The target is a DUF943 family protein from Proteus mirabilis. Its binding site takes in a strand near the start of the sequence shown, the neighbouring strands and loops, and a few helical residues, with charged side chains set among aromatic and aliphatic ones.

Target sequence: TYTTSILVEDFTITDYGKIIWWKNNQDVLDKKYDLFKNKNSLFLISIWNYGDGYLEEGKYDRLCFTEIKSNKKCIEKDKVMSIMYSLNEEEIRIGNSAYIKDKNGSFIKKDKDTNTTITVVPNA

The starting design is a 63-residue minibinder: NPKIIKIKKAKAKFTKEEKRLLRILKRFKKEKGDVELYNILKDFLQTDPEFVKELMKKHGIKV

The two are predicted to dock like this:
């Protein structure tokens, strides 16, 4: 499998907060859940708000988990962020924004309008 | 505190756009034989279809 979904509650609102959370927690999460087992290939980690919890799929575009033994096995597709690994490069996507690491390990925002970088998130 | 659920393959309906992209990906697999890339992009499709389109362009797959 090339994807992992992480369900969260009470997640921070800002892009900066989301990136800092990922930086501070990715090693712990990898140790617990083996997130980076496919790091020599393309893989995607998607983080979703848990919201009101598990629901039936119904007629809706919902994300459903077959390992749950219940017809209430789906969540709304309320994405917080995603992290893409490609050839040992890491890209974080939040809404319409994308962030990549520079040589120093700081995340910088890609500027879609100018195709240049304009924002640096410190390597703290 | 985050709750973390490790996910196997979900059974979900494809949207109209996702079905369109899947047809293109199936053609690509048939023509190029790259089964691993096909499987990767298929797995991504239901969670991040816009990202799938970007990856398709990077690999020369016309969207």
């Amino acid at each position: 499998t090339y994807t992992t979904s992480i369900l969260v509650e009470d997640f921070t609102i800002t892009d900066y907060g989301k990136i800092i959370w990922w930086k501070n927690n990715q090693d712990v999460l990898d140790k617990k859940y083996d997130l980076f087992k496919n790091k020599n290939s393309l893989f995607l980690i998607s983080i979703w708000n848990y919201g009101d919890g598990y629901l039936e799929e119904g007629k809706y575009d919902r994300l459903c988990f077959t390992e749950i033994k219940s017809n209430k096995k789906c969540i709304e597709k309320d994405k917080v962020m995603s992290i893409m690994y490609s050839l040992n490069e890491e890209e974080i996507r939040i809404g319409n924004s994308a962030y990549i690491k520079d040589k120093n390990g700081s995340f910088i925002k890609k500027d879609k309008d100018t195709n240049t970088t304009i924002t640096v998130v410190p390597n703290a | 505190n985050p709750k973390i659920i490790k996910i196997k393959k979900a059974k979900a309906k494809f949207t109209k756009e996702e079905k369109r992209l899947l047809r293109i990906l199936k053609r690509f697999k048939k023509e190029k034989g790259d089964v691993e890339l096909y499987n990767i992009l298929k797995d991504f499709l239901q969670t991040d279809p816009e990202f799938v389109k970007e990856l398709m362009k990077k690999h020369g797959i016309k969207v």

All structures here are modelled, so every effect on binding is a prediction rather than a measurement. Each variant is made from the baseline, the best design up to that point, and compared with it. Replacements always refer to binder residues.

What does F44L do in the binder's second helix? Computed binding goes down. F44 lies against target Y2, T3, L42, F43 and L44, a largely hydrophobic patch that the smaller leucine probably fills less well. The variant cannot be placed reliably on the target, so its own contacts are unknown.

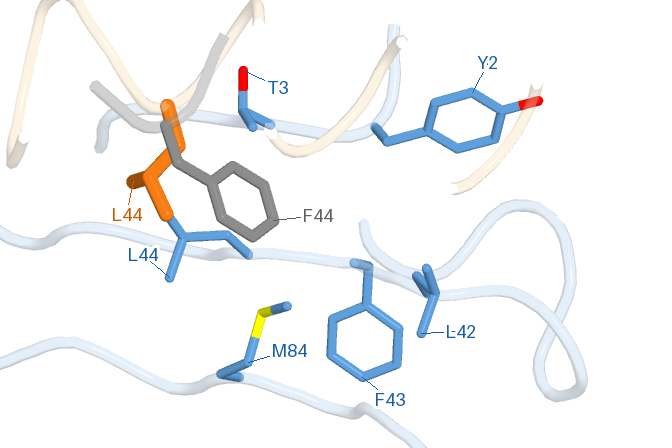
F44L is shown with the old side chain in gray, the new one in orange, and target Y2, T3, L42, F43, L44 and M84 in blue. Here and below, any dashes link polar atoms that lie close in one sampled model; the description keeps to bonds found in a majority of the models.

How does E54K, in the third helix, fare? It comes out behind in the prediction. E54 forms a salt bridge with target R93. There is no dependable model of the lysine variant in place, but the charge reversal would presumably turn that attraction into repulsion.

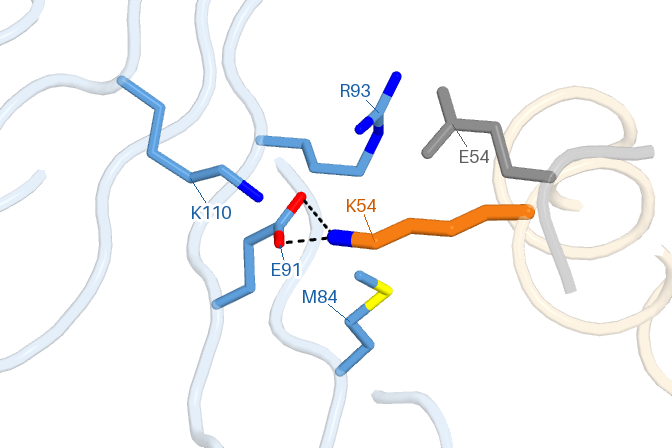
E54K is shown with target M84, E91, R93 and K110.

What follows from K11R/D48K? Predicted binding is greatly reduced. In the baseline, K11 on the binder's strand rests on target T66, and the loop residue D48 pairs with target K79. The variant's placement is uncertain. Putting a lysine opposite K79 seems more disruptive than exchanging one positive residue for another, but neither replacement is tested alone.

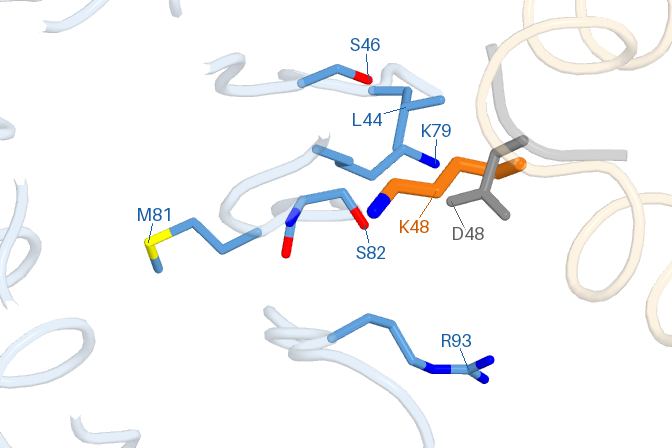
D48K, with the variant laid onto the earlier design's pose, is shown with target L44, S46, K79, M81, S82 and R93.

What about E18Q/F51R, in the first and third helices? Computed binding goes up, and both replacements enter the baseline. E18 sits near the like-charged target D61, whereas the neutral Q18 only grazes target K77. F51 lies on target M84 and R93. R51 keeps those contacts, reaches target L44, hydrogen-bonds to S82 and forms a salt bridge with E91.

These changes apparently outweigh the closeness of R51 to the positive R93 and the loss of a backbone hydrogen bond from binder Q46 to target K77. The credit cannot be divided between the two replacements.

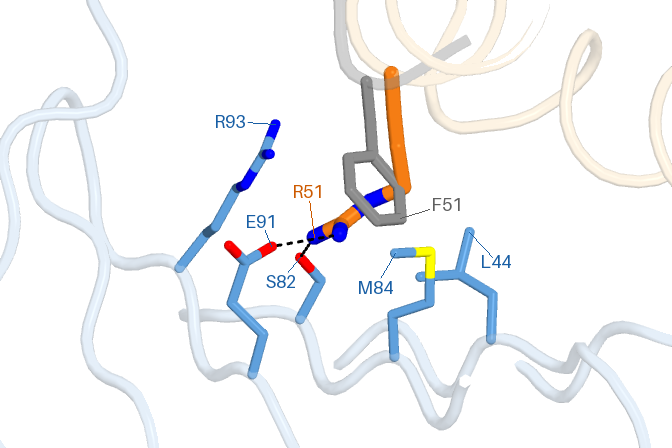
F51R appears among target L44, S82, M84, E91 and R93.

Does K9Q, on the strand, make a difference? Predicted binding is improved, and Q9 is carried forward. K9 only brushes target C64 through E67, while Q9 meets target T1 and hydrogen-bonds to both the backbone and side chain of T3. An amide can donate and accept hydrogen bonds, which may suit these threonines. Elsewhere, binder K11 leaves target T66, and binder K13 loses a backbone hydrogen bond to target E57.

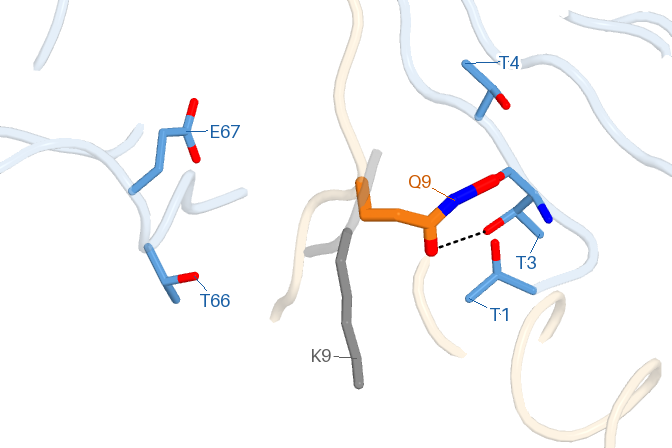
K9Q is drawn with target T1, T3, T4, T66 and E67.

How does Q9N/F44L compare? It is expected to be a much weaker binder, and no reliable bound arrangement emerges. Asparagine may be too short to reach target T3 as Q9 does, while leucine removes the ring from the patch around target Y2 and F43. F44L has already lowered computed binding on an earlier baseline, but the share due to Q9N is unknown.

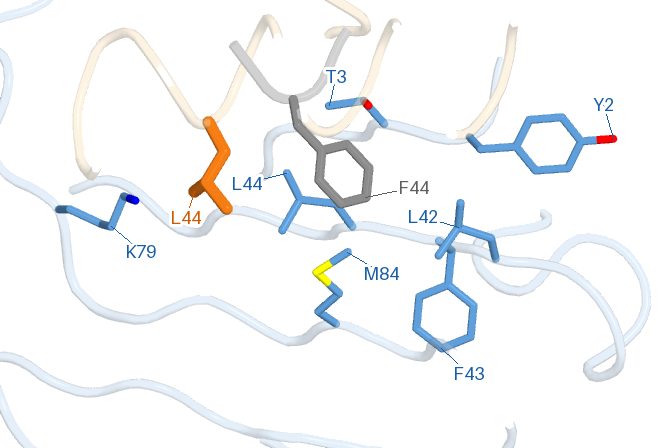
F44L is drawn with target Y2, T3, L42, F43, L44, K79 and M84.

What happens with A10W on the strand? Computed binding drops sharply. The methyl group of A10 nestles against target L63 and F65. The variant has no trustworthy placement to inspect, but a likely reason is that tryptophan's double ring cannot fit where the strand runs so close to the target.

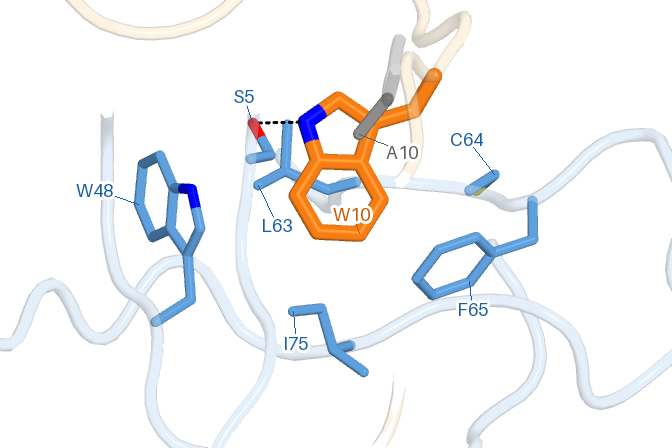
A10W is shown beside target S5, W48, L63, C64, F65 and I75.

And K8G, on the same strand? This variant comes out ahead in the prediction and becomes the baseline. G8 keeps the main-chain hydrogen bond with target S5 and gives up the lysine's contact with target E67. Binder Q9 gains backbone hydrogen bonding with target T66, and binder I5 reaches target V8.

In exchange, Q9 loses its bond to the side chain of target T3, and binder I4 and R51 part from target I6 and L44, respectively. Removing the long side chain may let the strand settle more comfortably.

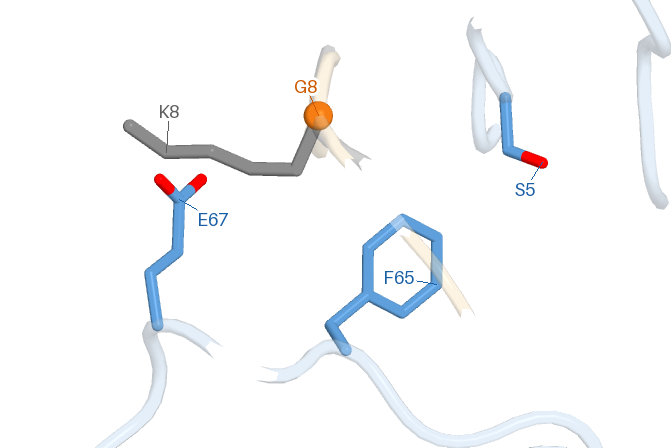
K8G appears with target S5, F65 and E67.

What is the effect of D48L, in the loop after the second helix? Predicted binding is reduced. Leucine touches target L44 and K79 but cannot keep the aspartate's salt bridge. Binder E50 pairs with K79 instead, while the hydrogen bonds from binder T47 to K79 and from binder R51 to target S82 disappear. The added hydrophobic contact seems a poor trade for this polar network.

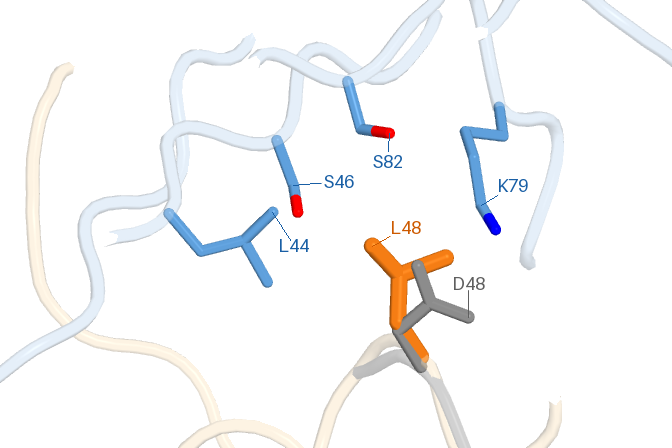
D48L is shown with target L44, S46, K79 and S82.

Where does G8W leave the design? It falls far behind in the prediction. W8 retains the backbone bond with target S5 and presses against S5, I6, L7, W48 and F65. However, binder I4 shifts from target W21 to I6, binder K6 leaves target I68, and binder Q9 loses its bond to the backbone of target T3. The bulky ring probably makes its contacts by disturbing the rest of the strand.

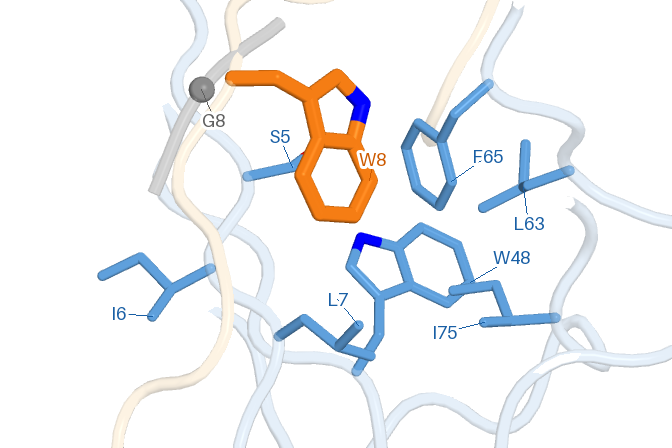
G8W appears among target S5, I6, L7, W48, L63, F65 and I75.

What comes of I7L/D43L, in the strand and second helix? Computed binding goes down. L7 keeps the isoleucine's contacts with target I6 and Y33 and adds T4 and L35. L43 still lies against target Y2 but lacks the aspartate's hydrogen bond to its backbone. That loss may outweigh the gains, which include hydrogen bonds from binder Q9 to target T1 and T3, although the two replacements are not separated.

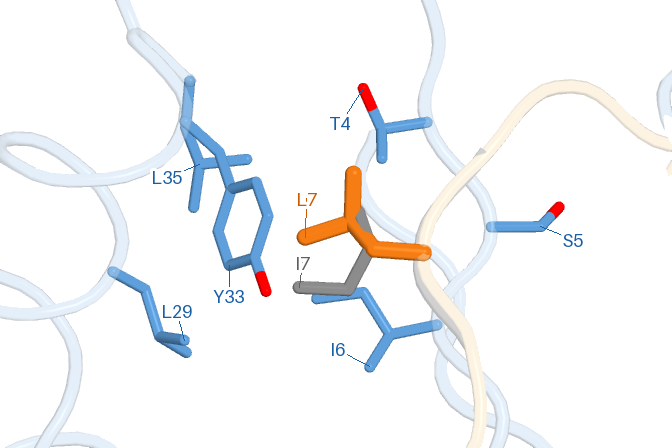
I7L is drawn with target T4, S5, I6, L29, Y33 and L35.

How does the design respond to I4Y/T47V? Predicted binding is essentially unchanged. On the strand, I4 touches target W21 and L29, whereas Y4 touches L29 and Y33 and hydrogen-bonds to target K32. In the second helix, valine resembles threonine in shape and preserves both the contact with target W48 and the backbone bond to K79. Neither replacement is kept.

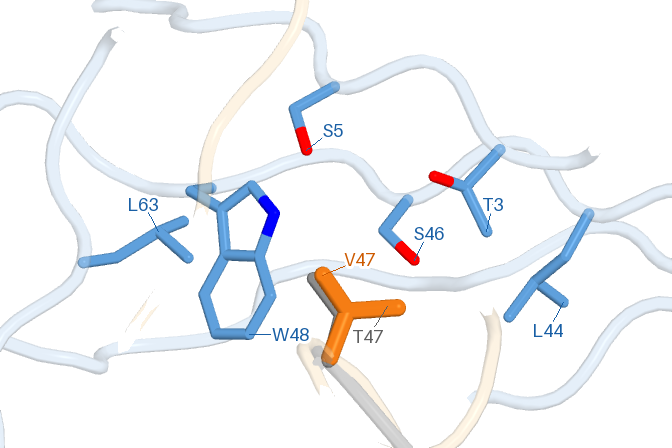
T47V is shown with target T3, S5, L44, S46, W48 and L63.

What does K13D/D43H bring? The variant is expected to bind far more weakly. The loop residue K13 lies along target E57 and hydrogen-bonds to the backbone of G58. D13 makes a backbone bond to target D61 but brings a negative charge close to E57. Meanwhile, H43 loses the aspartate's hold on target Y2 and scarcely reaches T3, and binder F44 also leaves Y2. Charge repulsion and the loosened helix contacts could both contribute.

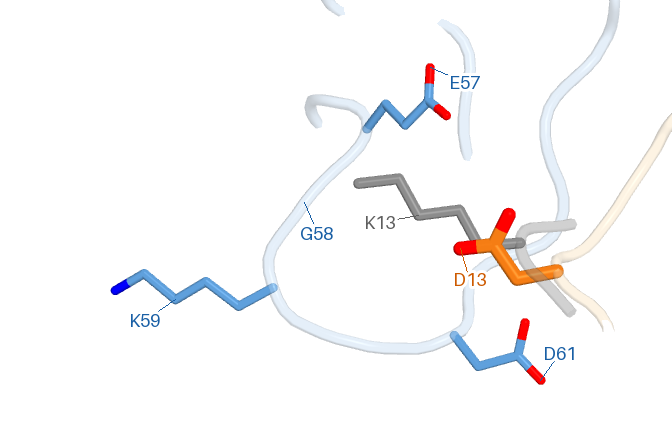
K13D appears beside target E57, G58, K59 and D61.

What does the prediction make of G8A? Computed binding stays about level, and glycine remains in the baseline. Alanine keeps the backbone bond with target S5 and adds contact with F65, while binder Q9 and K11 lose their links to target T66. Taken with the lysine and tryptophan results, this suggests that position 8 accommodates a methyl group more easily than a large side chain.

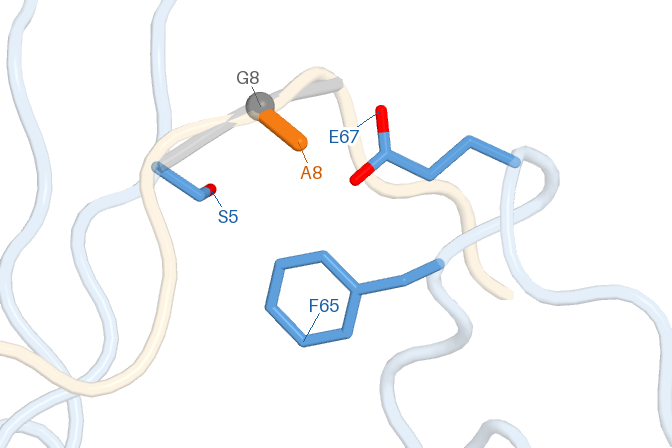
G8A is drawn with target S5, F65 and E67.

How does D48I turn out? It is expected to be a weaker binder. Isoleucine contacts target L44 and forfeits the salt bridge with K79. As with leucine, binder E50 takes over that pairing and binder R51 loses its bond to target S82. A new bond from binder Q9 to target T1 apparently does not compensate. Both hydrophobic replacements point to a preference for aspartate here.

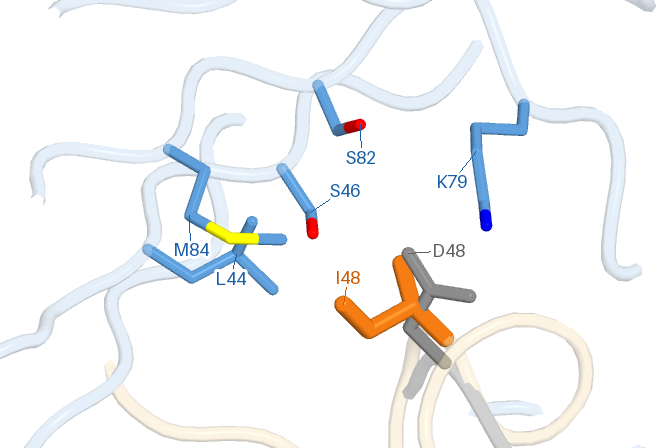
D48I is shown with target L44, S46, K79, S82 and M84.

Does K3N, at the start of the strand, matter? The prediction hardly moves, so K3 stays. Both residues pair through their backbone with target E9, and asparagine also rests against it. A main-chain bond does not need a particular side chain, which may explain the tolerance.

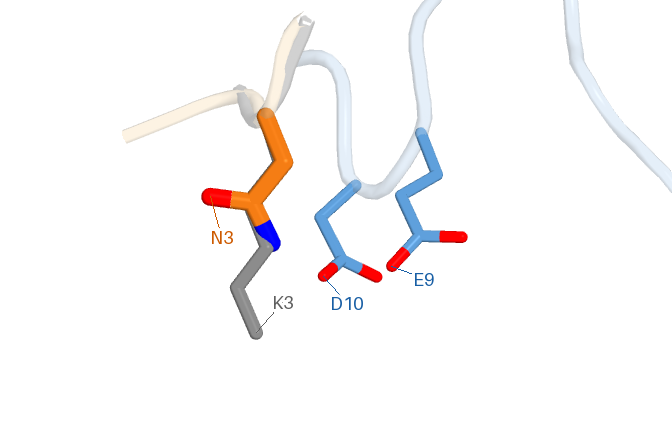
K3N appears with target E9 and D10.

What results from K6E/Q9K, both on the strand? Predicted binding is about the same, and the baseline stands. E6 loses the lysine's salt bridge and packing with target E67 but keeps the backbone bond with L7 and contacts with L7, F65 and I68. K9 gives up target T1 and T3 while retaining backbone bonding to T66. The earlier advantage of glutamine may therefore depend on its neighbours, which now include G8 and E6.

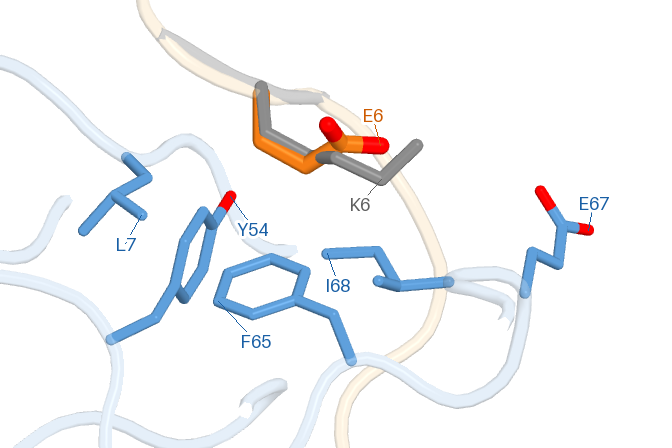
K6E is drawn with target L7, Y54, F65, E67 and I68.

How does P2R/K6L fare? It comes out roughly even in the prediction and is not adopted. P2, in the binder's opening loop, sits against target F11 and W21, whereas R2 merely skims D10. L6 loses the interaction with target E67 but preserves the backbone bond and the contacts with L7, F65 and I68. Binder R51 regains target L44. The contacts do not clearly explain why giving up the proline's packing carries no net cost.

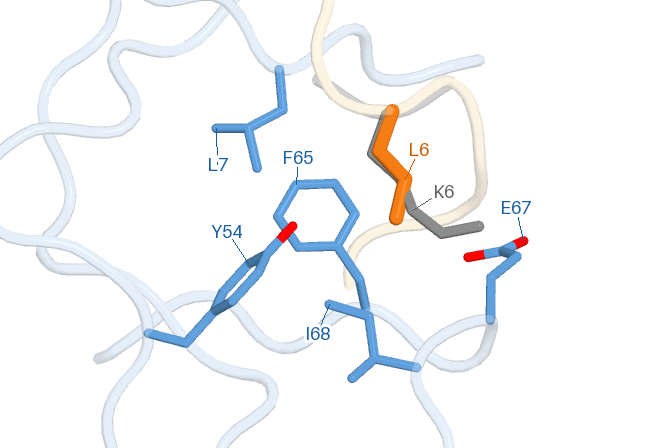
K6L is shown beside target L7, Y54, F65, E67 and I68.

What happens with I5R on the strand? Computed binding holds about steady, and I5 is retained. Arginine keeps the backbone bond with target L7 and the contacts with L7, E9 and Y50, trading contact with V8 for a salt bridge with E9. Binder I4 also regains target I6. The arginine's aliphatic stem plausibly stands in for isoleucine, with no evident net gain from its charged tip.

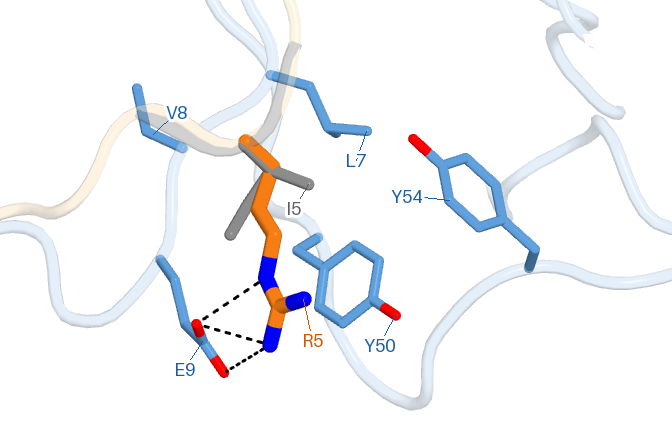
I5R appears with target L7, V8, E9, Y50 and Y54.

The best design overall carries K8G/K9Q/E18Q/F51R and is expected to be a much stronger binder than the starting design.

Its sequence is: NPKIIKIGQAKAKFTKEQKRLLRILKRFKKEKGDVELYNILKDFLQTDPERVKELMKKHGIKV

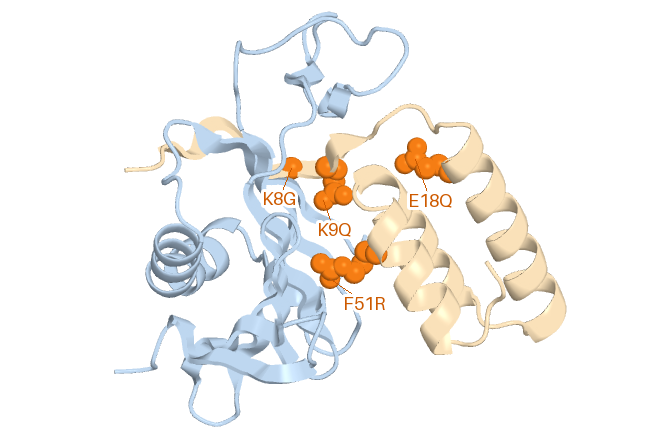
The whole final complex is shown with the target in pale blue, the binder in pale orange and the side chains that differ from the start as orange spheres.

Against this target, the predictions favor a binder strand that pairs through its backbone with target S5, L7 and E9, and with C64 and T66. Small side chains suit two of its positions: glycine or alanine at 8 and alanine at 10. Glutamine suits position 9, near target T1 and T3, although lysine does about as well alongside K6E. Binder positions 2 through 6 tolerate the replacements tried, some of them only tested in pairs.

On the helical side, the predictions favor phenylalanine at binder position 44 for the hydrophobic patch, with threonine or valine at 47 against target W48. Around these they favor complementary charges: binder D48 facing target K79, E54 facing R93, and R51 facing E91. The support for R51 is shared with the neutral Q18, and the case for keeping binder K13 and D43 also rests on paired replacements. The changes to avoid, by these predictions, are tryptophan at 8 or 10, leucine at 44, a hydrophobic residue at 48 and lysine at 54, and probably also lysine at 48 or an acidic side chain next to target E57 or D61.